Scientist: The target is muconolactone delta-isomerase from the Terrabacteria group: MMEFLVEFEIRVPDGTPASEVRERERAEAAAAEKLVEEGHLLRLWTRDTPSSGTTVLGLYRADGRAELDRRLGALPLHEWMKITVTPLGPHPNDPANAPATALRS

The starting nanobody, numbered sequentially along its chain, is: QVQLQESGGGLVQAGGSLRLSCTTSGFTNIFHDMSWFRQAPGEEREFVGAIGWILRTPDYADSVKGRFTISRDNAKNTFYLQMNSLKTEDTAVYYCAKAKKASLEVRAEDMDYWGQGTQVTVSS

Structure prediction before any mutation:
Amino acid sequence: MMEFLVEFEIRVPDGTPASEVRERERAEAAAAEKLVEEGHLLRLWTRDTPSSGTTVLGLYRADGRAELDRRLGALPLHEWMKITVTPLGPHPNDPANAPATALRS
Amino acid sequence: QVQLQESGGGLVQAGGSLRLSCTTSGFTNIFHDMSWFRQAPGEEREFVGAIGWILRTPDYADSVKGRFTISRDNAKNTFYLQMNSLKTEDTAVYYCAKAKKASLEVRAEDMDYWGQGTQVTVSS
């Protein structure tokens, strides 16, 4: 699988009823849980920004950009999201691939 | 081991304010709502409000809108219910709750984890 850094800027349209916001957020949680269980969503971060809205970063895995785009497009909050995708390649010096002894030195 | 613990209940005069806290520990899934429910004697548990992880937009029962505010402090694993302009009909045991899996509806029967509750009594 390929890895991707995905940035979500989430903004609820003005005038959206609170019940609709909550319903979509619950559906989003269900969708996110499934992505974790299937190995497609590995990590999430929030960005510390003072601006309005919600900014989330995620580390995703998929068999390519087309599959990723389909999965992101199916998210219940998708129409409220501005999504930026950055493909990631492996780095030969990634500490996650280093032997435990090498990390101690 | 999932644990929820409420605190901050007590006796207060009508028109007064009270702040409840719910501390959480042992959760491995953070995608779900944190919810407040309440139960008066002889009644079913009633939804009060909830707040989600992603949007943090709280949702409230009509009976408490404008008077109650839900917030969370993720650094302390704590979530709050600020109750203002209290009325005698707000008298109840207040519970925090969480579902094990994500759900499209927030109903008492769908909650898997409950705190022990904290009594709020509003005198006239």
């Amino acid at each position: 699988m390929m890895e991707f850094l995905v940035e979500f800027e989430i903004r609820v349209p003005d005038g959206t009823p609170a019940s609709e916001v909550r319903e979509r957020e619950r559906a989003e949680a269900a969708a996110a849980e499934k992505l974790v269980e299937e190995g497609h969503l590995l990590r999430l971060w929030t960005r510390d920004t003072p601006s309005s809205g919600t900014t989330v970063l995620g580390l995703y895995r998929a068999d390519g950009r087309a599959e990723l785009d389909r999965r992101l497009g199916a998210l219940p909050l998708h129409e409220w999201m501005k999504i930026t995708v950055t493909p990631l390649g492996p780095h030969p010096n990634d500490p996650a691939n280093a032997p435990a002894t090498a990390l101690r030195s | 081991q999932v644990q929820l613990q409420e605190s901050g209940g007590g006796l207060v005069q009508a028109g007064g304010s009270l702040r409840l806290s719910c501390t959480t520990s042992g959760f491995t899934n953070i995608f779900h709502d944190m919810s407040w429910f309440r139960q008066a004697p002889g009644e079913e548990r009633e939804f009060v409000g909830a707040i989600g992880w992603i949007l943090r937009t709280p949702d409230y029962a009509d009976s408490v809108k404008g008077r109650f505010t839900i917030s969370r402090d993720n650094a302390k694993n704590t979530f709050y219910l600020q109750m203002n302009s209290l009325k005698t009909e707000d008298t109840a045991v207040y519970y925090c709750a969480k579902a094990k899996k994500a759900s499209l509806e927030v109903r008492a029967e769908d909650m898997d984890y409950w705190g022990q509750g904290t009594q709020v009594t509003v005198s006239s």

Colleague: All structures and binding changes here are computed predictions, not observations.

Scientist: Is the N29I mutant a tighter or a looser binder than this starting template?

Colleague: Far looser, by prediction. Asn29 in CDR1 only grazes target Glu33, yet with isoleucine the binder has no reliable pose. So light a contact doesn't explain the loss. The template keeps Asn29.

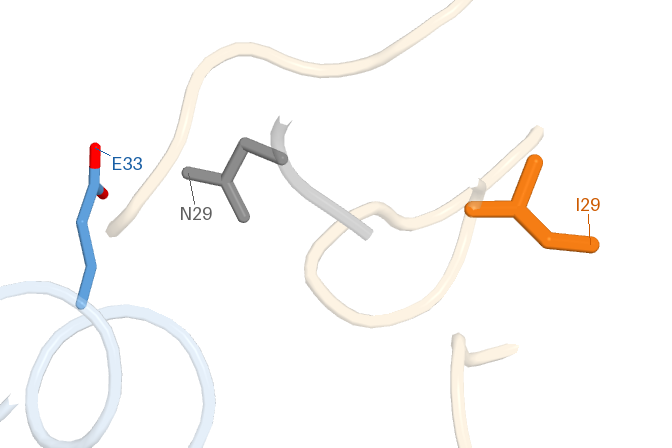
N29I overlaid on the template's pose near target Glu33, with the old side chain gray, the new one orange and the target blue. Each close-up shows one of several predicted models, with close polar atoms joined by dashes; the text goes by what most predictions agree on, which may be fewer bonds.

Scientist: If D33K and S103G go in, is the complex more or less stable?

Colleague: Less stable, as modelled, so neither stays. Asp33 in CDR1 forms salt bridges with target Arg22 and Arg26, while Ser103 in CDR3 just brushes Arg26. The mutant cannot be placed with confidence. Lysine plausibly repels the arginines, though the glycine may contribute.

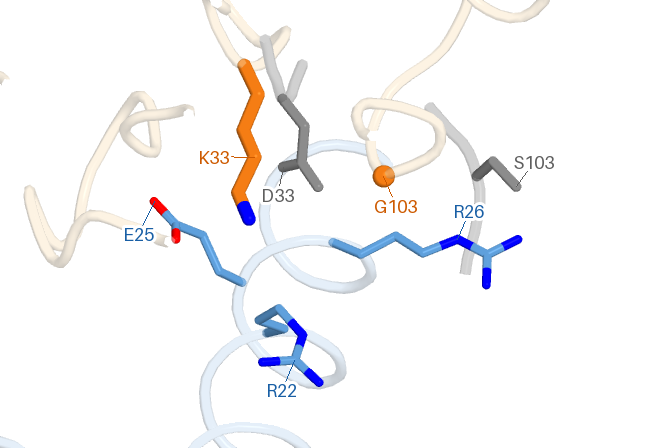
D33K and S103G with target Arg22, Glu25 and Arg26.

Scientist: Which better describes D110T, a stronger binder or a weaker one?

Colleague: A stronger one in the prediction, and it becomes the template. Neither aspartate nor threonine at this CDR3 position holds a lasting target contact. Binder Leu104 gains packing against target Arg26, so the benefit may be indirect, through the loop's shape.

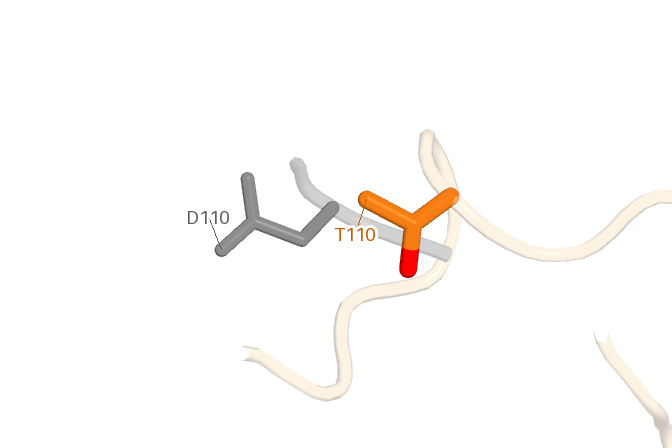
D110T, with no target residue near enough to draw.

Scientist: Would D33Y disrupt binding?

Colleague: Yes, predicted binding weakens, so Asp33 stays. Tyrosine packs against target Arg22 and hydrogen-bonds to its backbone and to target Glu25, but gives up the salt bridge to Arg26. Other contacts shift both ways: binder Leu55 gains target Val21, for instance, while binder Phe31 loses target Glu33 and Val36. The new contacts apparently cannot replace a negative charge beside the arginines.

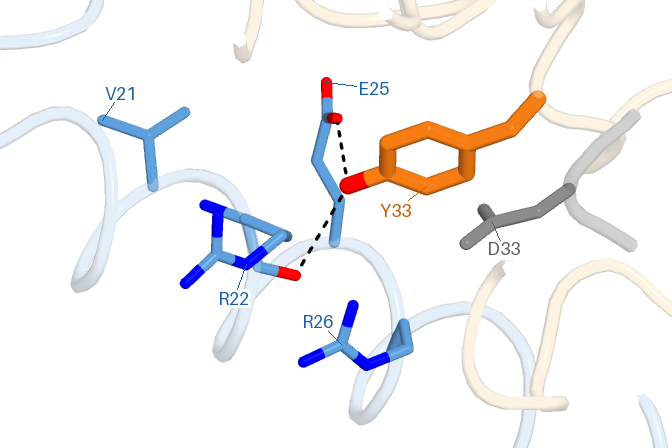
D33Y with target Val21, Arg22, Glu25 and Arg26.

Scientist: Do K101H and A102S together improve or worsen binding?

Colleague: They worsen computed binding, and both are dropped. In CDR3, Lys101 forms a salt bridge with target Glu37, whereas histidine merely skims target Glu33. Ala102 rests against target Ala29 and Ala30, its backbone bonded to Glu33; serine hydrogen-bonds to Glu33 but loses that packing. Binder Leu104 also stops packing against target Arg26 and Ala27. Either mutation could be responsible.

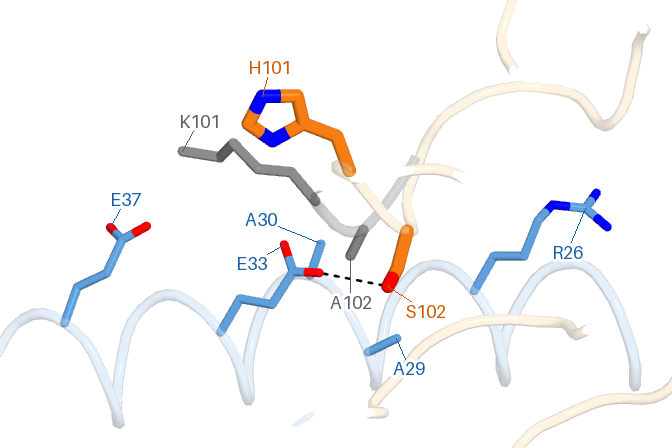
K101H and A102S with target Arg26, Ala29, Ala30, Glu33 and Glu37.

Scientist: Does F31I show enhanced affinity over the template?

Colleague: No, expected affinity is greatly diminished, and Phe31 stays. This CDR1 ring lies against target Ala29, Ala32, Glu33, Val36 and Leu44, and with isoleucine no dependable pose emerges. Being hydrophobic seems insufficient: a shorter, branched side chain probably cannot cover the same patch.

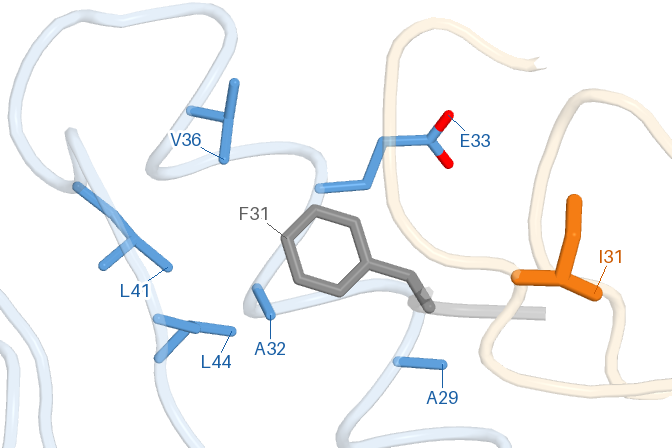
F31I overlaid on the template's pose, with target Ala29, Ala32, Glu33, Val36 and Leu44.

Scientist: Is the mutant with F31W and I54H tighter or looser?

Colleague: Much looser, by prediction, so the template stands. Phe31 has its largely nonpolar patch, and Ile54 in CDR2 meets target Glu25 through packing and a backbone hydrogen bond. The mutant has no convincing placement. Tryptophan may be too bulky or histidine too polar, but the pair doesn't separate these.

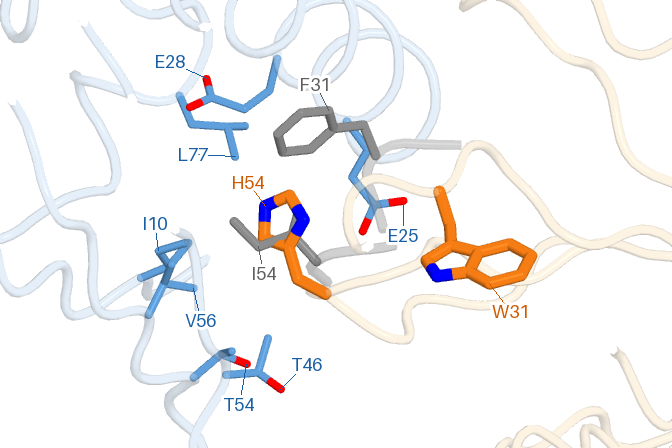
F31W and I54H with target Ile10, Glu25, Glu28, Thr54 and Leu77.

Scientist: With W53I, would the complex be more or less stable?

Colleague: Less stable, as computed, and it is set aside. Isoleucine preserves the backbone hydrogen bond from this CDR2 position to target Glu25. Binder Ala102 loses its packing against target Ala29, which suggests a shift across the interface, but the local contacts offer no explanation.

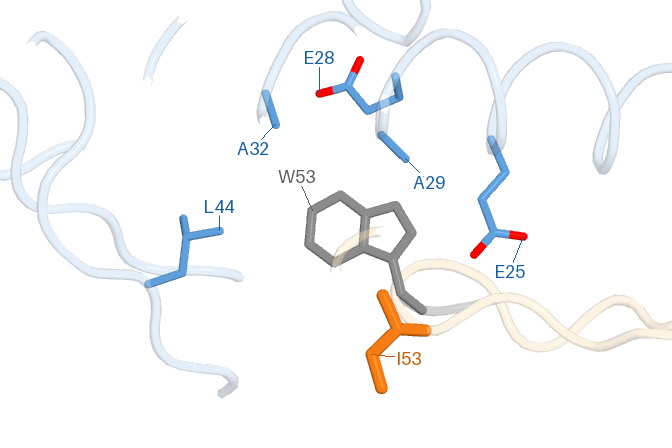
W53I with target Glu25, Glu28, Ala29, Ala32 and Leu44.

Scientist: Do K101T and L104D make a stronger binder or a weaker one?

Colleague: A weaker one in the model, so neither is kept. Thr101 lacks the salt bridge to target Glu37. Asp104 trades leucine's packing against target Arg26 and Ala27 for a backbone hydrogen bond to Arg26. Among other changes, binder Asp33 loses its salt bridge to Arg26, and binder Ala102 its bond to target Glu33. Adding an acid near an arginine doesn't guarantee a new ion pair.

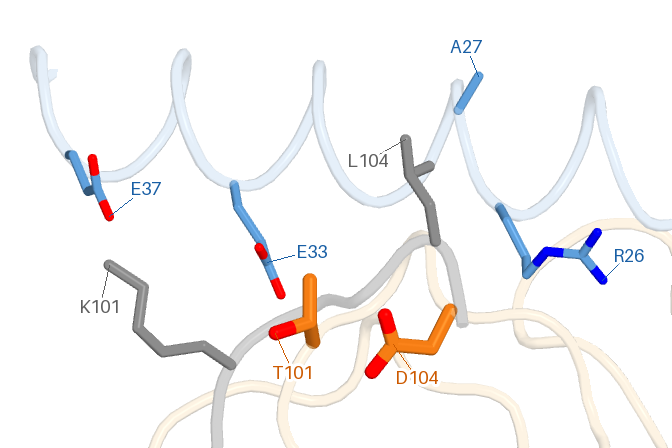
K101T and L104D with target Arg26, Ala27, Glu33 and Glu37.

Scientist: Would F31E with T57L disrupt binding?

Colleague: Yes, predicted binding suffers badly, and both are discarded. Thr57 in CDR2 lies against target Val21 and Arg22 in the template, but the mutant finds no trustworthy pose. Putting a charge on the patch that binder Phe31 covers is a likely cause, although Leu57 may share the blame.

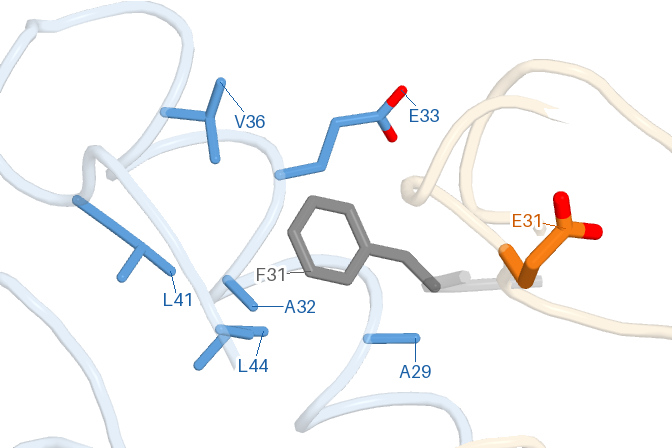
F31E overlaid on the template's pose, with target Ala29, Ala32, Glu33, Val36 and Leu44.

Scientist: Can you tell me whether P58A improves or worsens binding?

Colleague: It improves modelled binding and joins the template. Proline and alanine alike only brush target Arg22, but the binder's neighbouring Thr57 exchanges packing against Arg22 for a hydrogen bond to target Glu25. Removing proline's ring may let CDR2 settle differently.

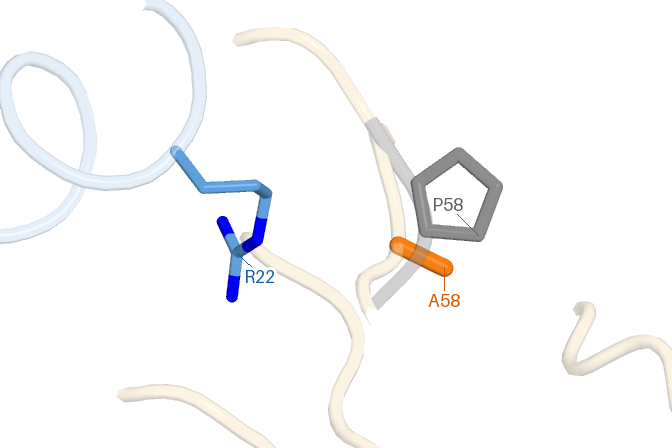
P58A with target Arg22.

Scientist: Does the mutant with I54L and S103V show enhanced affinity?

Colleague: Yes, predicted affinity rises, and both carry forward. Leu54 retains the packing and backbone bond with target Glu25, and reaches target Ile10 in place of Glu28 and Leu77. Val103, like serine, hardly meets target Arg26. Binder Asn29 gains a hydrogen bond to target Glu33, and binder Trp53 packs against target Glu28. Leucine's branching may fit better, though this pair alone can't assign credit.

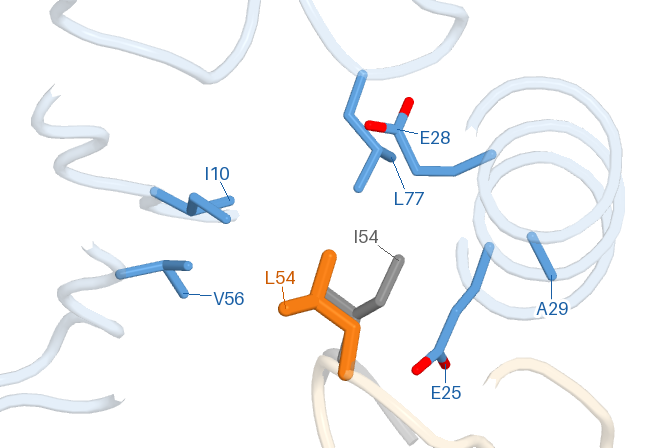
I54L with target Ile10, Glu25, Glu28 and Leu77.

Scientist: Is R56G tighter or looser than this template?

Colleague: Neither; computed affinity is about the same, so Arg56 stays. This CDR2 position only skims target Glu25 with either residue, suggesting that the long, charged side chain adds little.

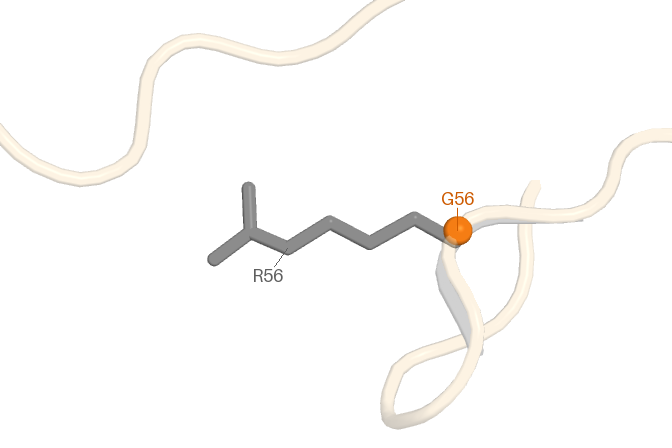
R56G, with no target residue near enough to draw.

Scientist: If W53K and K101R go in, is the complex more or less stable?

Colleague: More stable, by prediction, making this the new template. Trp53 packs against target Glu28 and Ala29 and bonds through its backbone to Glu25, while Lys53 only grazes Glu25. Arg101 gives up the salt bridge to target Glu37 and just brushes Glu33. Binder Asn29 and Phe31 lose contacts too. However, binder Leu54 gains packing against target Thr54, and binder Leu55 against target Val21 and Leu77. Closer seating of these leucines may outweigh the losses, but neither mutation can be credited alone.

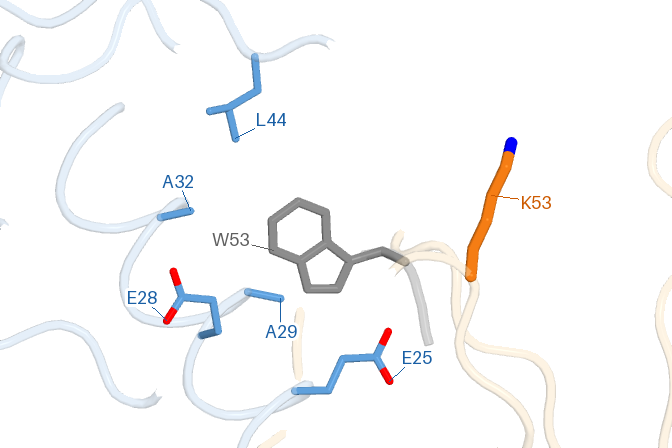
W53K with target Glu25, Glu28, Ala29, Ala32 and Leu44.

Scientist: Which describes A58G with A102N, stronger or weaker?

Colleague: Far weaker, as modelled, so both alanines stay. Ala58 lightly touches target Ala18 and Arg22, while Ala102 sits against target Ala29 and Ala30 and bonds to Glu33. The mutant has no reliable pose. Asparagine may crowd that close approach to the helix, and glycine may make CDR2 too flexible.

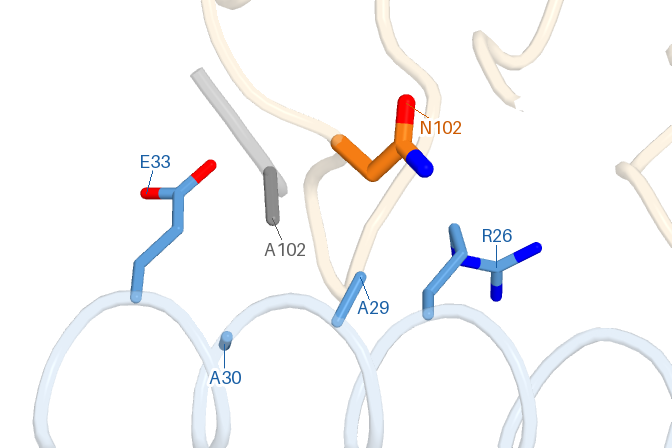
A102N overlaid on the template's pose, with target Arg26, Ala29, Ala30 and Glu33.

Scientist: Would L54I disrupt binding?

Colleague: Yes, expected binding falls sharply, and Leu54 stays. Isoleucine keeps the backbone hydrogen bonds to target Glu25 and Thr54 but loses the packing against both. This reversal isolates leucine's value in the present template. Since the two residues are isomers, shape is the likely reason: isoleucine branches closer to the backbone.

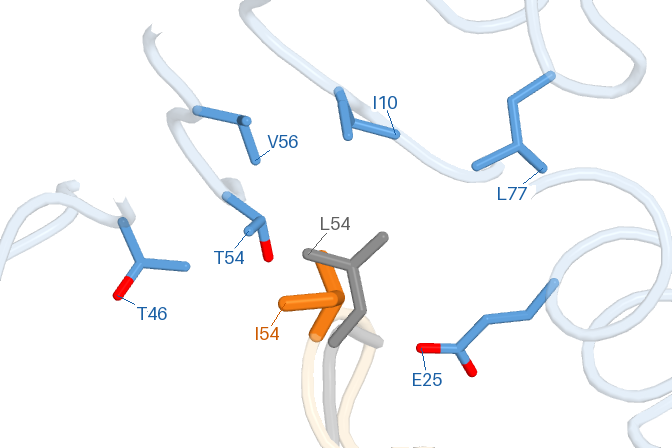
L54I with target Ile10, Glu25, Thr54 and Leu77.

Scientist: Does V106I improve or worsen binding?

Colleague: Neither; it looks neutral in the prediction, and Val106 remains. Both side chains pack from CDR3 against target Arg26, and the extra carbon finds no new partner.

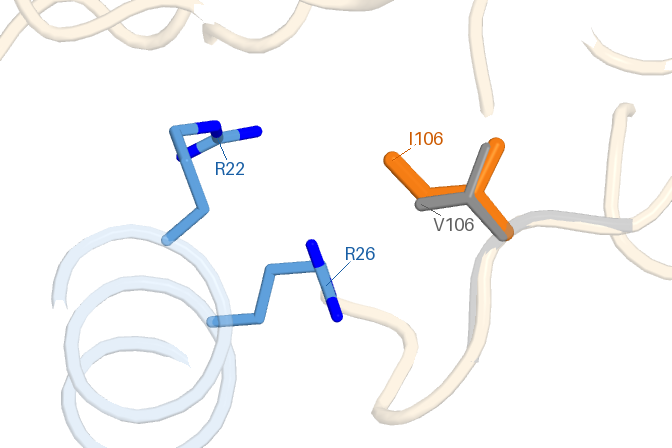
V106I with target Arg22 and Arg26.

Scientist: Does A58G with L104E show enhanced affinity?

Colleague: No, computed affinity is greatly diminished, so neither is adopted. Gly58 brushes the same residues as alanine. Glu104 keeps the backbone bond to target Arg26 but loses leucine's packing against target Ala27. Binder Asp33 gains packing against Arg26, while binder Asp59 loses its salt bridge to target Arg22. Lost nonpolar contact and a looser CDR2 are both plausible causes.

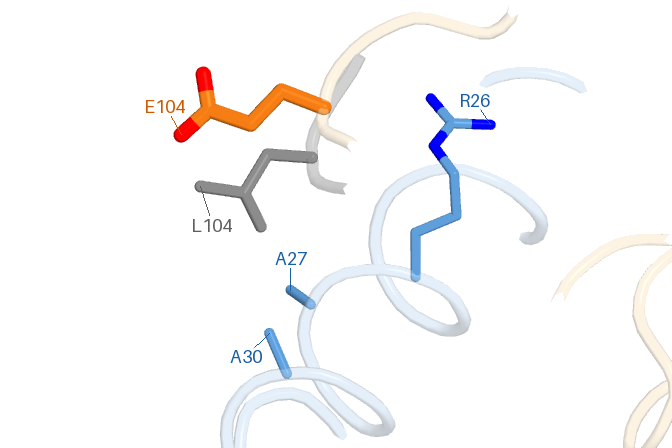
L104E with target Arg26, Ala27 and Ala30.

Scientist: Is the mutant with K53L and V106I tighter or looser?

Colleague: Neither; predicted affinity roughly matches the template, which stays. Leu53, like lysine, only grazes target Glu25, and Ile106 packs against target Arg26 as valine does. A positive charge at binder position 53 therefore seems unnecessary.

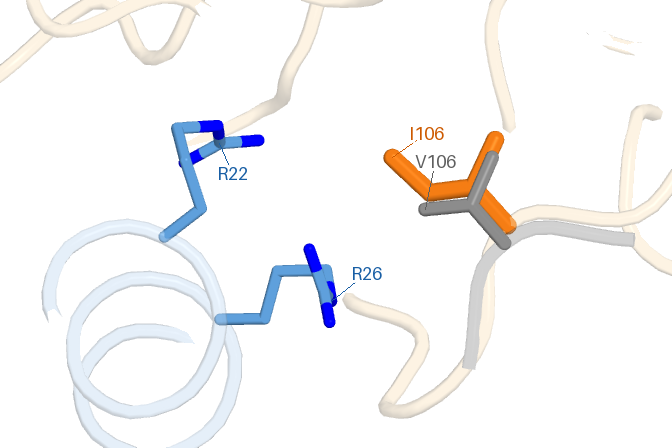
V106I with target Arg22 and Arg26.

Scientist: Which design comes out best overall?

Colleague: The one carrying W53K, I54L, P58A, K101R, S103V and D110T, with a confidently modelled interface and far better predicted binding than the start: QVQLQESGGGLVQAGGSLRLSCTTSGFTNIFHDMSWFRQAPGEEREFVGAIGKLLRTADYADSVKGRFTISRDNAKNTFYLQMNSLKTEDTAVYYCAKAKRAVLEVRAETMDYWGQGTQVTVSS

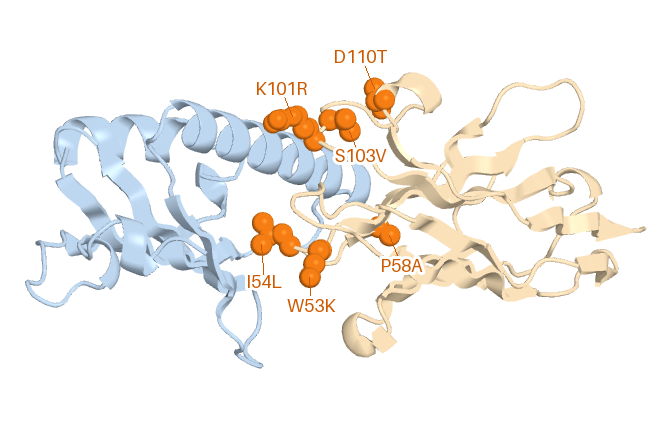
The final complex, with the target pale blue, the binder pale orange and the side chains that differ from the start as orange spheres.

Scientist: So what does this target want from a binder?

Colleague: The predictions favor nonpolar packing along the target helix, with acids at binder positions 33 and 59 to pair with target Arg22. In CDR2, they favor Leu54 against target Glu25 and Thr54, Leu55 against target Val12, Val21 and Leu77, and backbone bonds from both to Glu25. Binder Thr57 adds packing against target Ala18, Val21 and Arg22. In CDR1, they favor phenylalanine at 31 over target Ala29. In CDR3, they favor a small Ala102 against target Ala29 and Ala30, Leu104 against target Ala27, and valine or isoleucine at 106 against target Arg26.

In the binder, they argue against replacing Phe31 or Asp33, and against isoleucine at 29, 53 or 54. Glycine at 58, larger polar residues at 102 and acids at 104 also look best avoided, though that evidence comes only from paired mutations.